Researcher: The target is a putative transcriptional regulator from Hyphomicrobiales.

Target sequence: MVQDKMAGNQTASVTDEITNSLGREILRGLFPPGATLIGEEEICARFGASRSAAREAVKILWAKGLLVTRPRRGSRIRPLKDWNFLDPAVLGWLRASATPRHFIIELLEVRLGFECEAAALAASRNNPDEIAAIREAFEAMRAASSGQGDPVLSDAAFHEAVLAATGNRFFLPLSALIHTALQYSVPTTNALFGHPVGDLDAHGKVLRAIESGDSARARKAMHDMLSEVLARVRTAAELTGAG

Starting minibinder sequence: SERRREIMERLIAVLEDLLAGAKGEKAEYIQASINFLKKKGKEGITDEDLDIVLDFIIEVLIMQ

In silico complex, binder last:
Amino acid sequence: MVQDKMAGNQTASVTDEITNSLGREILRGLFPPGATLIGEEEICARFGASRSAAREAVKILWAKGLLVTRPRRGSRIRPLKDWNFLDPAVLGWLRASATPRHFIIELLEVRLGFECEAAALAASRNNPDEIAAIREAFEAMRAASSGQGDPVLSDAAFHEAVLAATGNRFFLPLSALIHTALQYSVPTTNALFGHPVGDLDAHGKVLRAIESGDSARARKAMHDMLSEVLARVRTAAELTGAG
Amino acid sequence: SERRREIMERLIAVLEDLLAGAKGEKAEYIQASINFLKKKGKEGITDEDLDIVLDFIIEVLIMQ
């Protein structure tokens, strides 16, 4: 078991190295839509990899909507509309790329579009066990704000618990967008100033609205929180001309 | 330059607004970023210094 896992892990590690490196390059725009990806021989040479590992990596990128394979002409980068931006690997490559601050605005916009209704549904459903999970995540945020735990993970867990409390399985994959938005971290700023921790006030208002069973109040509380963040991020991004 | 100084003053204003609503550890790291800008303003502030603080402001805002 362990030896098989390690052997598979070493093979997957080479394939994963190729996939992640090329995935990040695609997301950074080195291979824009319509461009041709480097060929199998070049991949093998660049990564010191077997043809099998190179083919597997290309297959993974193809399955995520990034590539189309053409006979005798290699792989082409697909139009942006085909890219699977709900895939955690694709989102991870986006976050790891040197992208403008603008992608965080896009994530906040889409979150505003679905989280407000998720909060309303959670309040309307008013399931005690599901609300208890939201409350538990809120308490984890409180602990993290006083140095006990991870402030990013606990904040994400709060929003994820709200999605789960809708009783609608189609909300669950949207947690990937929340995790990506909240994992915005710059090592330089953290070293200089410290790691930001959450402000509990706005999240507490959402929790109390859901606990009350008042769907309109829950929708508004989530809307007020996310729209305030979005407006302030837009304003901040304009201060240096970063847009 | 004049542009950089204007941007720095706007960033400080945003940070001071955030500081007014902050307590405990949050207030400490916001104040640290204000102090950084004031120090750099005296030494000759760069575009990189401004970008560092902007990234920090966005990180603080997202955690709210």
């Amino acid at each position: 078991m362990v030896q098989d896992k390690m052997a598979g892990n070493q093979t997957a590690s080479v394939t994963d190295e190729i996939t992640n490196s090329l995935g990040r390059e695609i997301l950074r725009g080195l291979f824009p839509p319509g461009a041709t990806l480097i060929g199998e021989e070049e991949i093998c040479a660049r990564f010191g990899a077997s043809r099998s590992a190179a083919r597997e990596a290309v297959k993974i990128l193809w399955a995520k909507g990034l590539l189309v394979t053409r006979p005798r002409r290699g792989s082409r980068i697909r139009p942006l509309k085909d890219w699977n931006f709900l895939d955690p690997a694709v989102l991870g490559w986006l976050r790891a790329s040197a992208t403008p601050r603008h992608f965080i605005i896009e994530l906040l916009e889409v979150r505003l579009g679905f989280e407000c209704e998720a909060a309303a549904l959670a309040a309307s459903r008013n399931n005690p066990d599901e609300i208890a999970a939201i409350r538990e995540a809120f308490e984890a945020m409180r602990a993290a704000s006083s140095g006990q735990g991870d402030p990013v993970l606990s904040d994400a867990a709060f929003h994820e618990a709200v999605l789960a409390a809708t009783g609608n399985r189609f909300f669950l994959p949207l947690s990937a967008l929340i995790h990506t938005a909240l994992q915005y971290s710059v090592p330089t700023t953290n070293a200089l100033f410290g790691h930001p921790v959450g402000d509990l006030d706005a999240h507490g208002k959402v929790l109390r609205a859901i606990e009350s069973g008042d769907s309109a109040r829950a929708r508004k509380a989530m809307h007020d929180m996310l729209s305030e963040v979005l407006a302030r991020v837009r304003t901040a991004a304009e201060l240096t001309g970063a847009g | 330059s004049e542009r950089r100084r204007e941007i720095m003053e706007r960033l400080i204003a945003v940070l001071e607004d955030l500081l007014a609503g902050a307590k405990g550890e949050k207030a400490e790291y916001i104040q640290a970023s204000i102090n950084f800008l004031k120090k750099k303003g005296k030494e000759g502030i760069t575009d990189e210094d401004l970008d560092i603080v902007l990234d920090f402001i966005i990180e603080v805002l997202i955690m709210q």

Modeller: Every structure here, and every gain, loss or neutral effect, is a computational estimate rather than a measurement.

Researcher: Would ordering K26N give me a better predicted binder than I have now?

Modeller: Yes, a better one is predicted. The lysine, on the binder's second helix, only grazes target D199. Asparagine rests against target P196 and V197 and hydrogen-bonds to the V197 backbone, while binder Y29 gives up its own bond to that backbone. Binder K23 also gains a salt bridge with target D201. A short amide seems to suit this target loop because it can pack and bond at once. K26N enters the baseline.

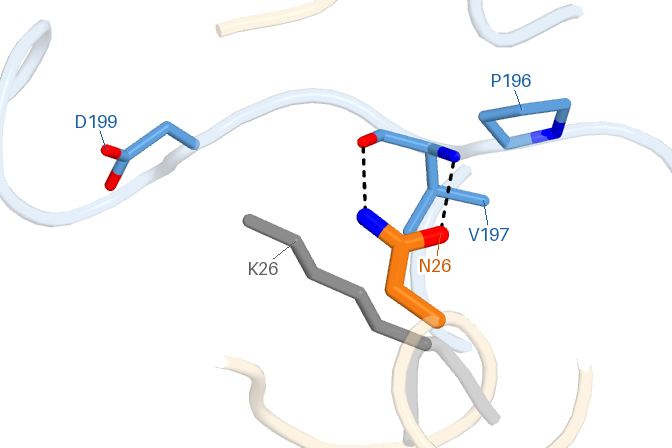
K26N beside target P196, V197 and D199, with the old side chain gray, the new one orange and target residues blue. Here and below, any dashes link polar atoms that lie close in one sampled model; a bond that most other predictions lack is treated as absent in the text.

Researcher: What does N26E do to predicted affinity for the target?

Modeller: It reduces it. Glutamate still hydrogen-bonds to the backbone of target V197, but loses the packing against P196 and V197. Binder Y29 and F56 also come away from target P196, and the salt bridge from binder K23 disappears. The hydrogen bond alone is apparently not enough, so N26 stays.

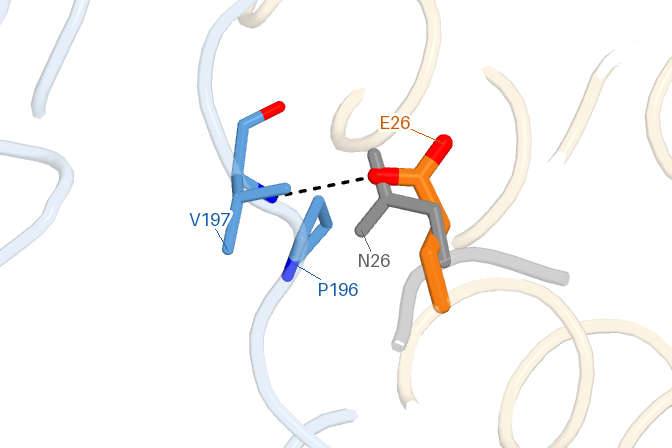
N26E with target P196 and V197.

Researcher: Should I expect L11I to leave binding intact, or change it?

Modeller: Expect it to stay intact. Leucine on the binder's first helix lies against target L239, which isoleucine only brushes. Binder E59 also trades packing against target Y184 for S185. Close contact from position 11 seems dispensable here, and the baseline keeps L11.

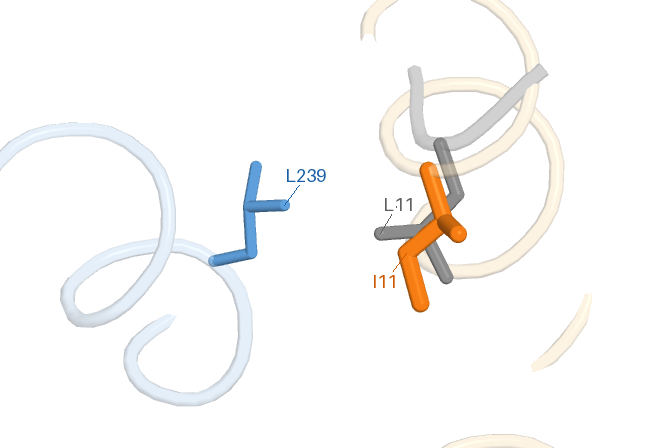
L11I with target L239.

Researcher: What's the modelled effect of Y29L on binding?

Modeller: Neutral. From the binder's second helix, leucine covers the same target residues as tyrosine: F193, G194, H195 and P196. Binder E59 gains a hydrogen bond to target H195, while some packing elsewhere is lost. An aliphatic side chain appears to serve this surface about as well as the ring. Y29 remains.

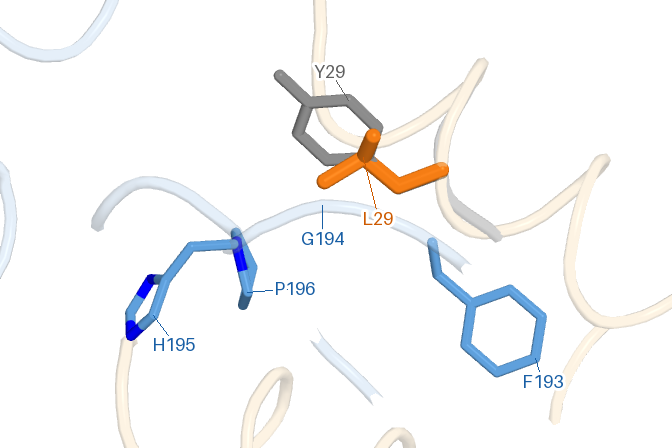
Y29L with target F193, G194, H195 and P196.

Researcher: So if I introduce R10K, does predicted binding go down?

Modeller: No, it holds steady. Arginine and lysine both lean on target L239 from the binder's first helix. Each has a hydrocarbon stem beneath its positive charge, which probably explains why either can sit against a leucine. The substitution is not carried forward.

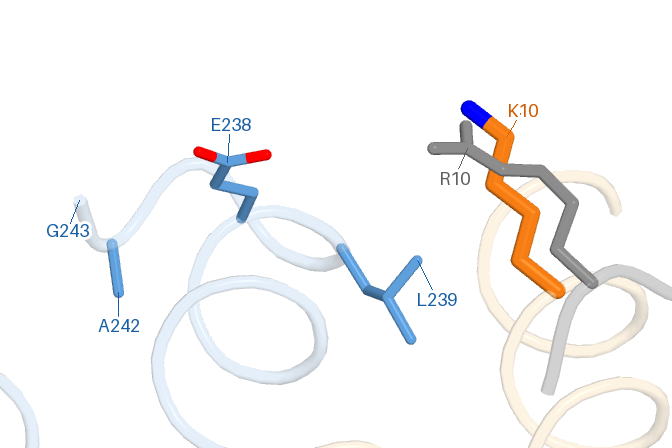
R10K with target E238, L239, A242 and G243.

Researcher: Can you tell me whether E25L improves this binder's computed affinity?

Modeller: Yes, computed affinity improves. Glutamate on the binder's second helix only skims target S145, S146, G147 and V197. Leucine settles against S146, and binder M63 picks up contact with target H195. A plausible reading is that this uncharged patch favors a nonpolar side chain over a carboxylate with no bonding partner. E25L joins K26N in the baseline.

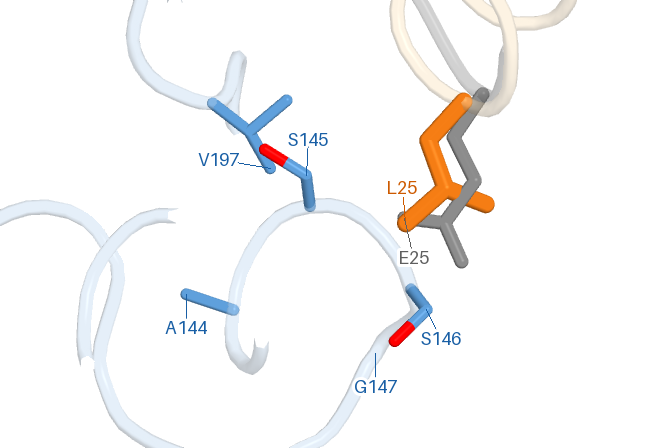
E25L with target A144, S145, S146, G147 and V197.

Researcher: Would ordering L54M give me a better binder, going by the predictions?

Modeller: No, they indicate an equivalent one. On the binder's third helix, methionine meets target R101, A236 and T240 just as leucine does, although binder I7 loses contact with T240. The longer, more flexible chain finds no new packing partner, which may be why it adds nothing. L54 stays.

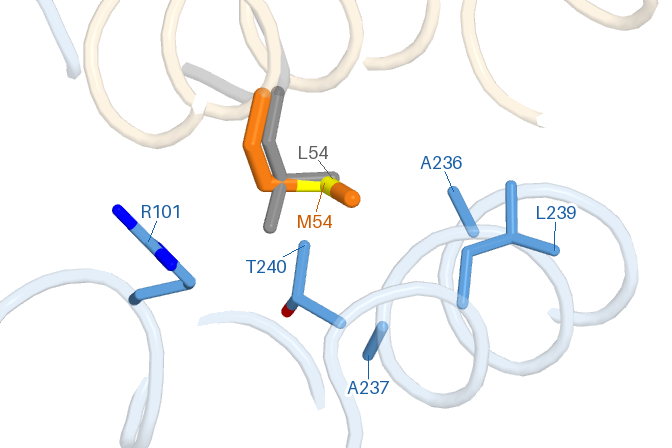
L54M with target R101, A236, A237, L239 and T240.

Researcher: What does F56S do to modelled affinity?

Modeller: It leaves it about where it is. Phenylalanine on the binder's third helix contacts target T189, F193 and P196, whereas serine keeps only F193. Target T189 loses its hydrogen bond with binder E59 and gains one with the backbone of binder I52, and binder L25 reaches target V197. These shifts might offset the missing ring, but the contacts don't clearly explain the tolerance. The baseline retains F56.

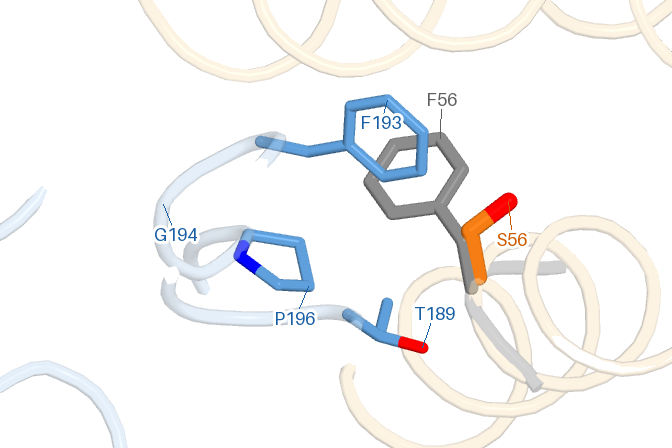
F56S with target T189, F193, G194 and P196.

Researcher: Should I expect N26Y to leave binding intact, or change it?

Modeller: Expect a large change for the worse. Tyrosine still lies against target V197, but loses asparagine's hydrogen bond to that backbone and its contact with P196. Binder Y29, I62 and M63 also lose contact with target P196, I104 and H195, respectively. The ring is probably too bulky to take the amide's place without disturbing the wider interface. N26 is kept.

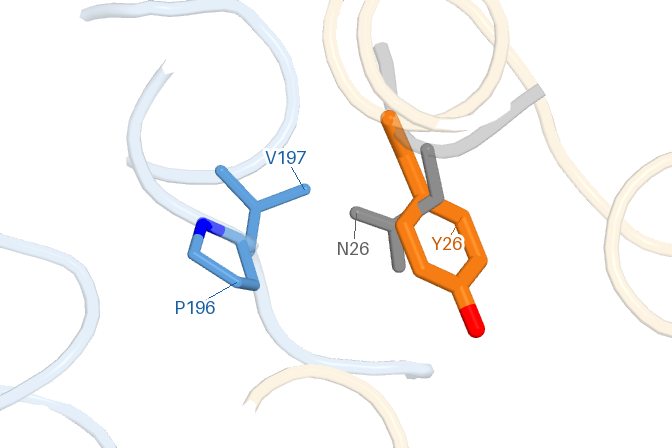
N26Y with target P196 and V197.

Researcher: What's the predicted effect of N26I on binding, in brief?

Modeller: Strongly negative. Isoleucine touches target P196 but gives up both the packing and the hydrogen bond at V197. Binder Y29 loses target P196, and binder F36 loses target L192. Isoleucine is near asparagine in size, but its branched hydrocarbon cannot hydrogen-bond, which suggests that this site depends on polarity and shape as well as compactness. The baseline is unchanged.

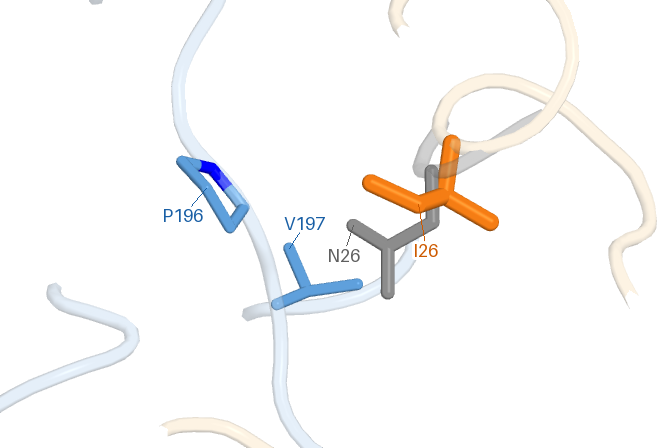
N26I with target P196 and V197.

Researcher: If I introduce V14F, does computed binding go down?

Modeller: No, it goes up. Valine on the binder's first helix reaches only target L239, while phenylalanine spans T235, A236 and L239. Binder R10 also gains a hydrogen bond to the L239 backbone. The likely benefit is that the broad ring covers a stretch of target helix that valine is too short to reach. V14F is carried forward with E25L+K26N.

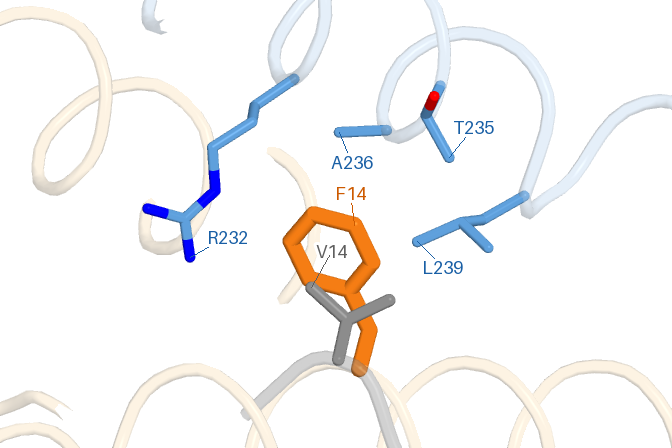
V14F with target R232, T235, A236 and L239.

Researcher: Can you tell me whether F36L improves the expected affinity?

Modeller: No, expected affinity is steady. Phenylalanine on the binder's second helix sits against target L192 and F193, and leucine holds on to F193 alone. Binder A32 and I52 also lose contact with F193, while binder R10 and M63 gain packing against target L239 and H195, respectively. This patch seems to tolerate somewhat thinner coverage. F36 stays.

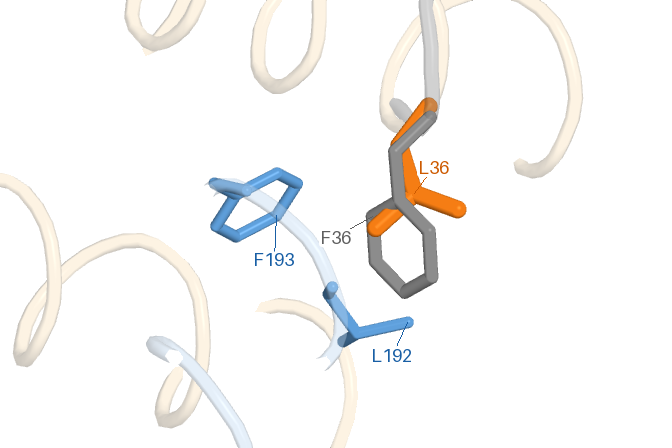
F36L with target L192 and F193.

Researcher: Would ordering I57M give me a better predicted binder than the baseline?

Modeller: No, a worse one is predicted. Isoleucine on the binder's third helix makes only glancing contact with target A236 and L239. Methionine packs against A236, and binder R10 gains packing against L239, so the contacts don't explain the decline. The baseline keeps I57.

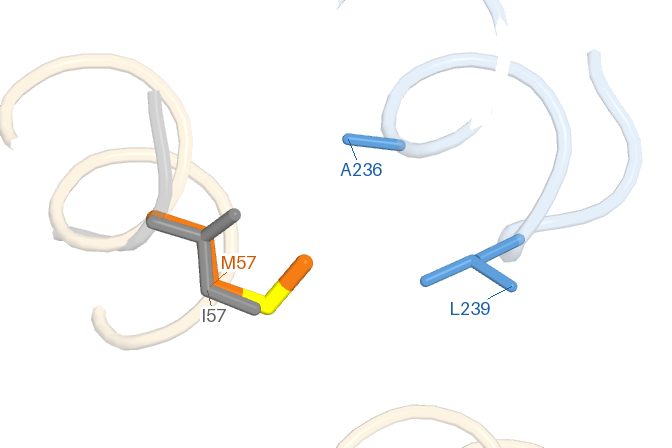
I57M with target A236 and L239.

Researcher: What does R10Y do to computed affinity?

Modeller: It reduces it. In this baseline, the arginine hydrogen-bonds to the backbone of target L239. Tyrosine rests against L239 without that bond, and neighboring binder L11 loses its own contact there. Binder I52 gains contact with target L192, but the new packing apparently fails to repay those losses. R10 remains.

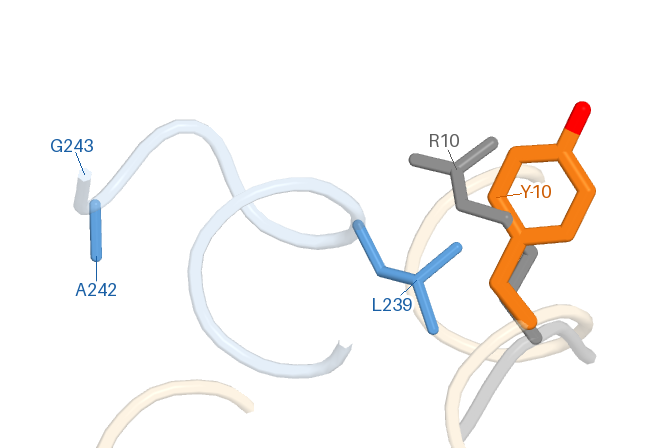
R10Y with target L239, A242 and G243.

Researcher: Should I expect D51E to leave binding intact, or change it?

Modeller: It is predicted to stay intact. In the baseline, aspartate on the binder's third helix scarcely reaches target R101. Glutamate, one carbon longer, forms a salt bridge with R101 and a hydrogen bond to target T240. The cost of shedding water and ordering a longer side chain may cancel what those bonds provide. D51 is retained.

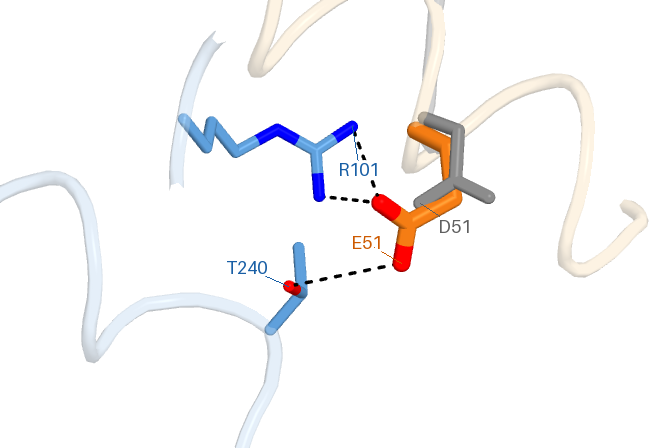
D51E with target R101 and T240.

Researcher: Which design ranks best overall?

Modeller: V14F+E25L+K26N, which is predicted to be far better than the starting design and has a confidently modelled interface.

Its sequence: SERRREIMERLIAFLEDLLAGAKGLNAEYIQASINFLKKKGKEGITDEDLDIVLDFIIEVLIMQ

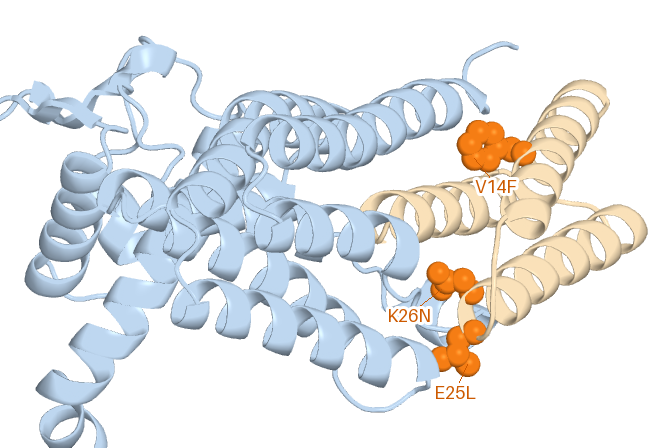
The whole final complex, with the target pale blue, the binder pale orange and the side chains of V14F+E25L+K26N as orange spheres.

Researcher: What does this target want from a binder?

Modeller: The predictions favor asparagine at binder position 26, where it both packs against the target's P196 and V197 loop and bonds to its backbone. They also favor a nonpolar leucine at 25 against target S145 and S146, and a broad hydrophobic ring at 14 across target T235, A236 and L239. Position 10 suits a long, basic side chain.

The binder's third helix supplies much of the remaining modelled interface. Its D55 pairs with target R101, its I58 and I62 lie against target Y184, and its M63 nestles among target P151, V152 and P196 while bonding backbone to backbone with target D199. These positions are not varied, so their preferences remain open. Binder positions 11, 29, 36, 51, 54 and 56 each tolerate the single substitution tried, without predicted gain.

The predictions argue against methionine at 57, tyrosine at 10 and glutamate at 26, and most strongly against replacing the amide at 26 with tyrosine or isoleucine.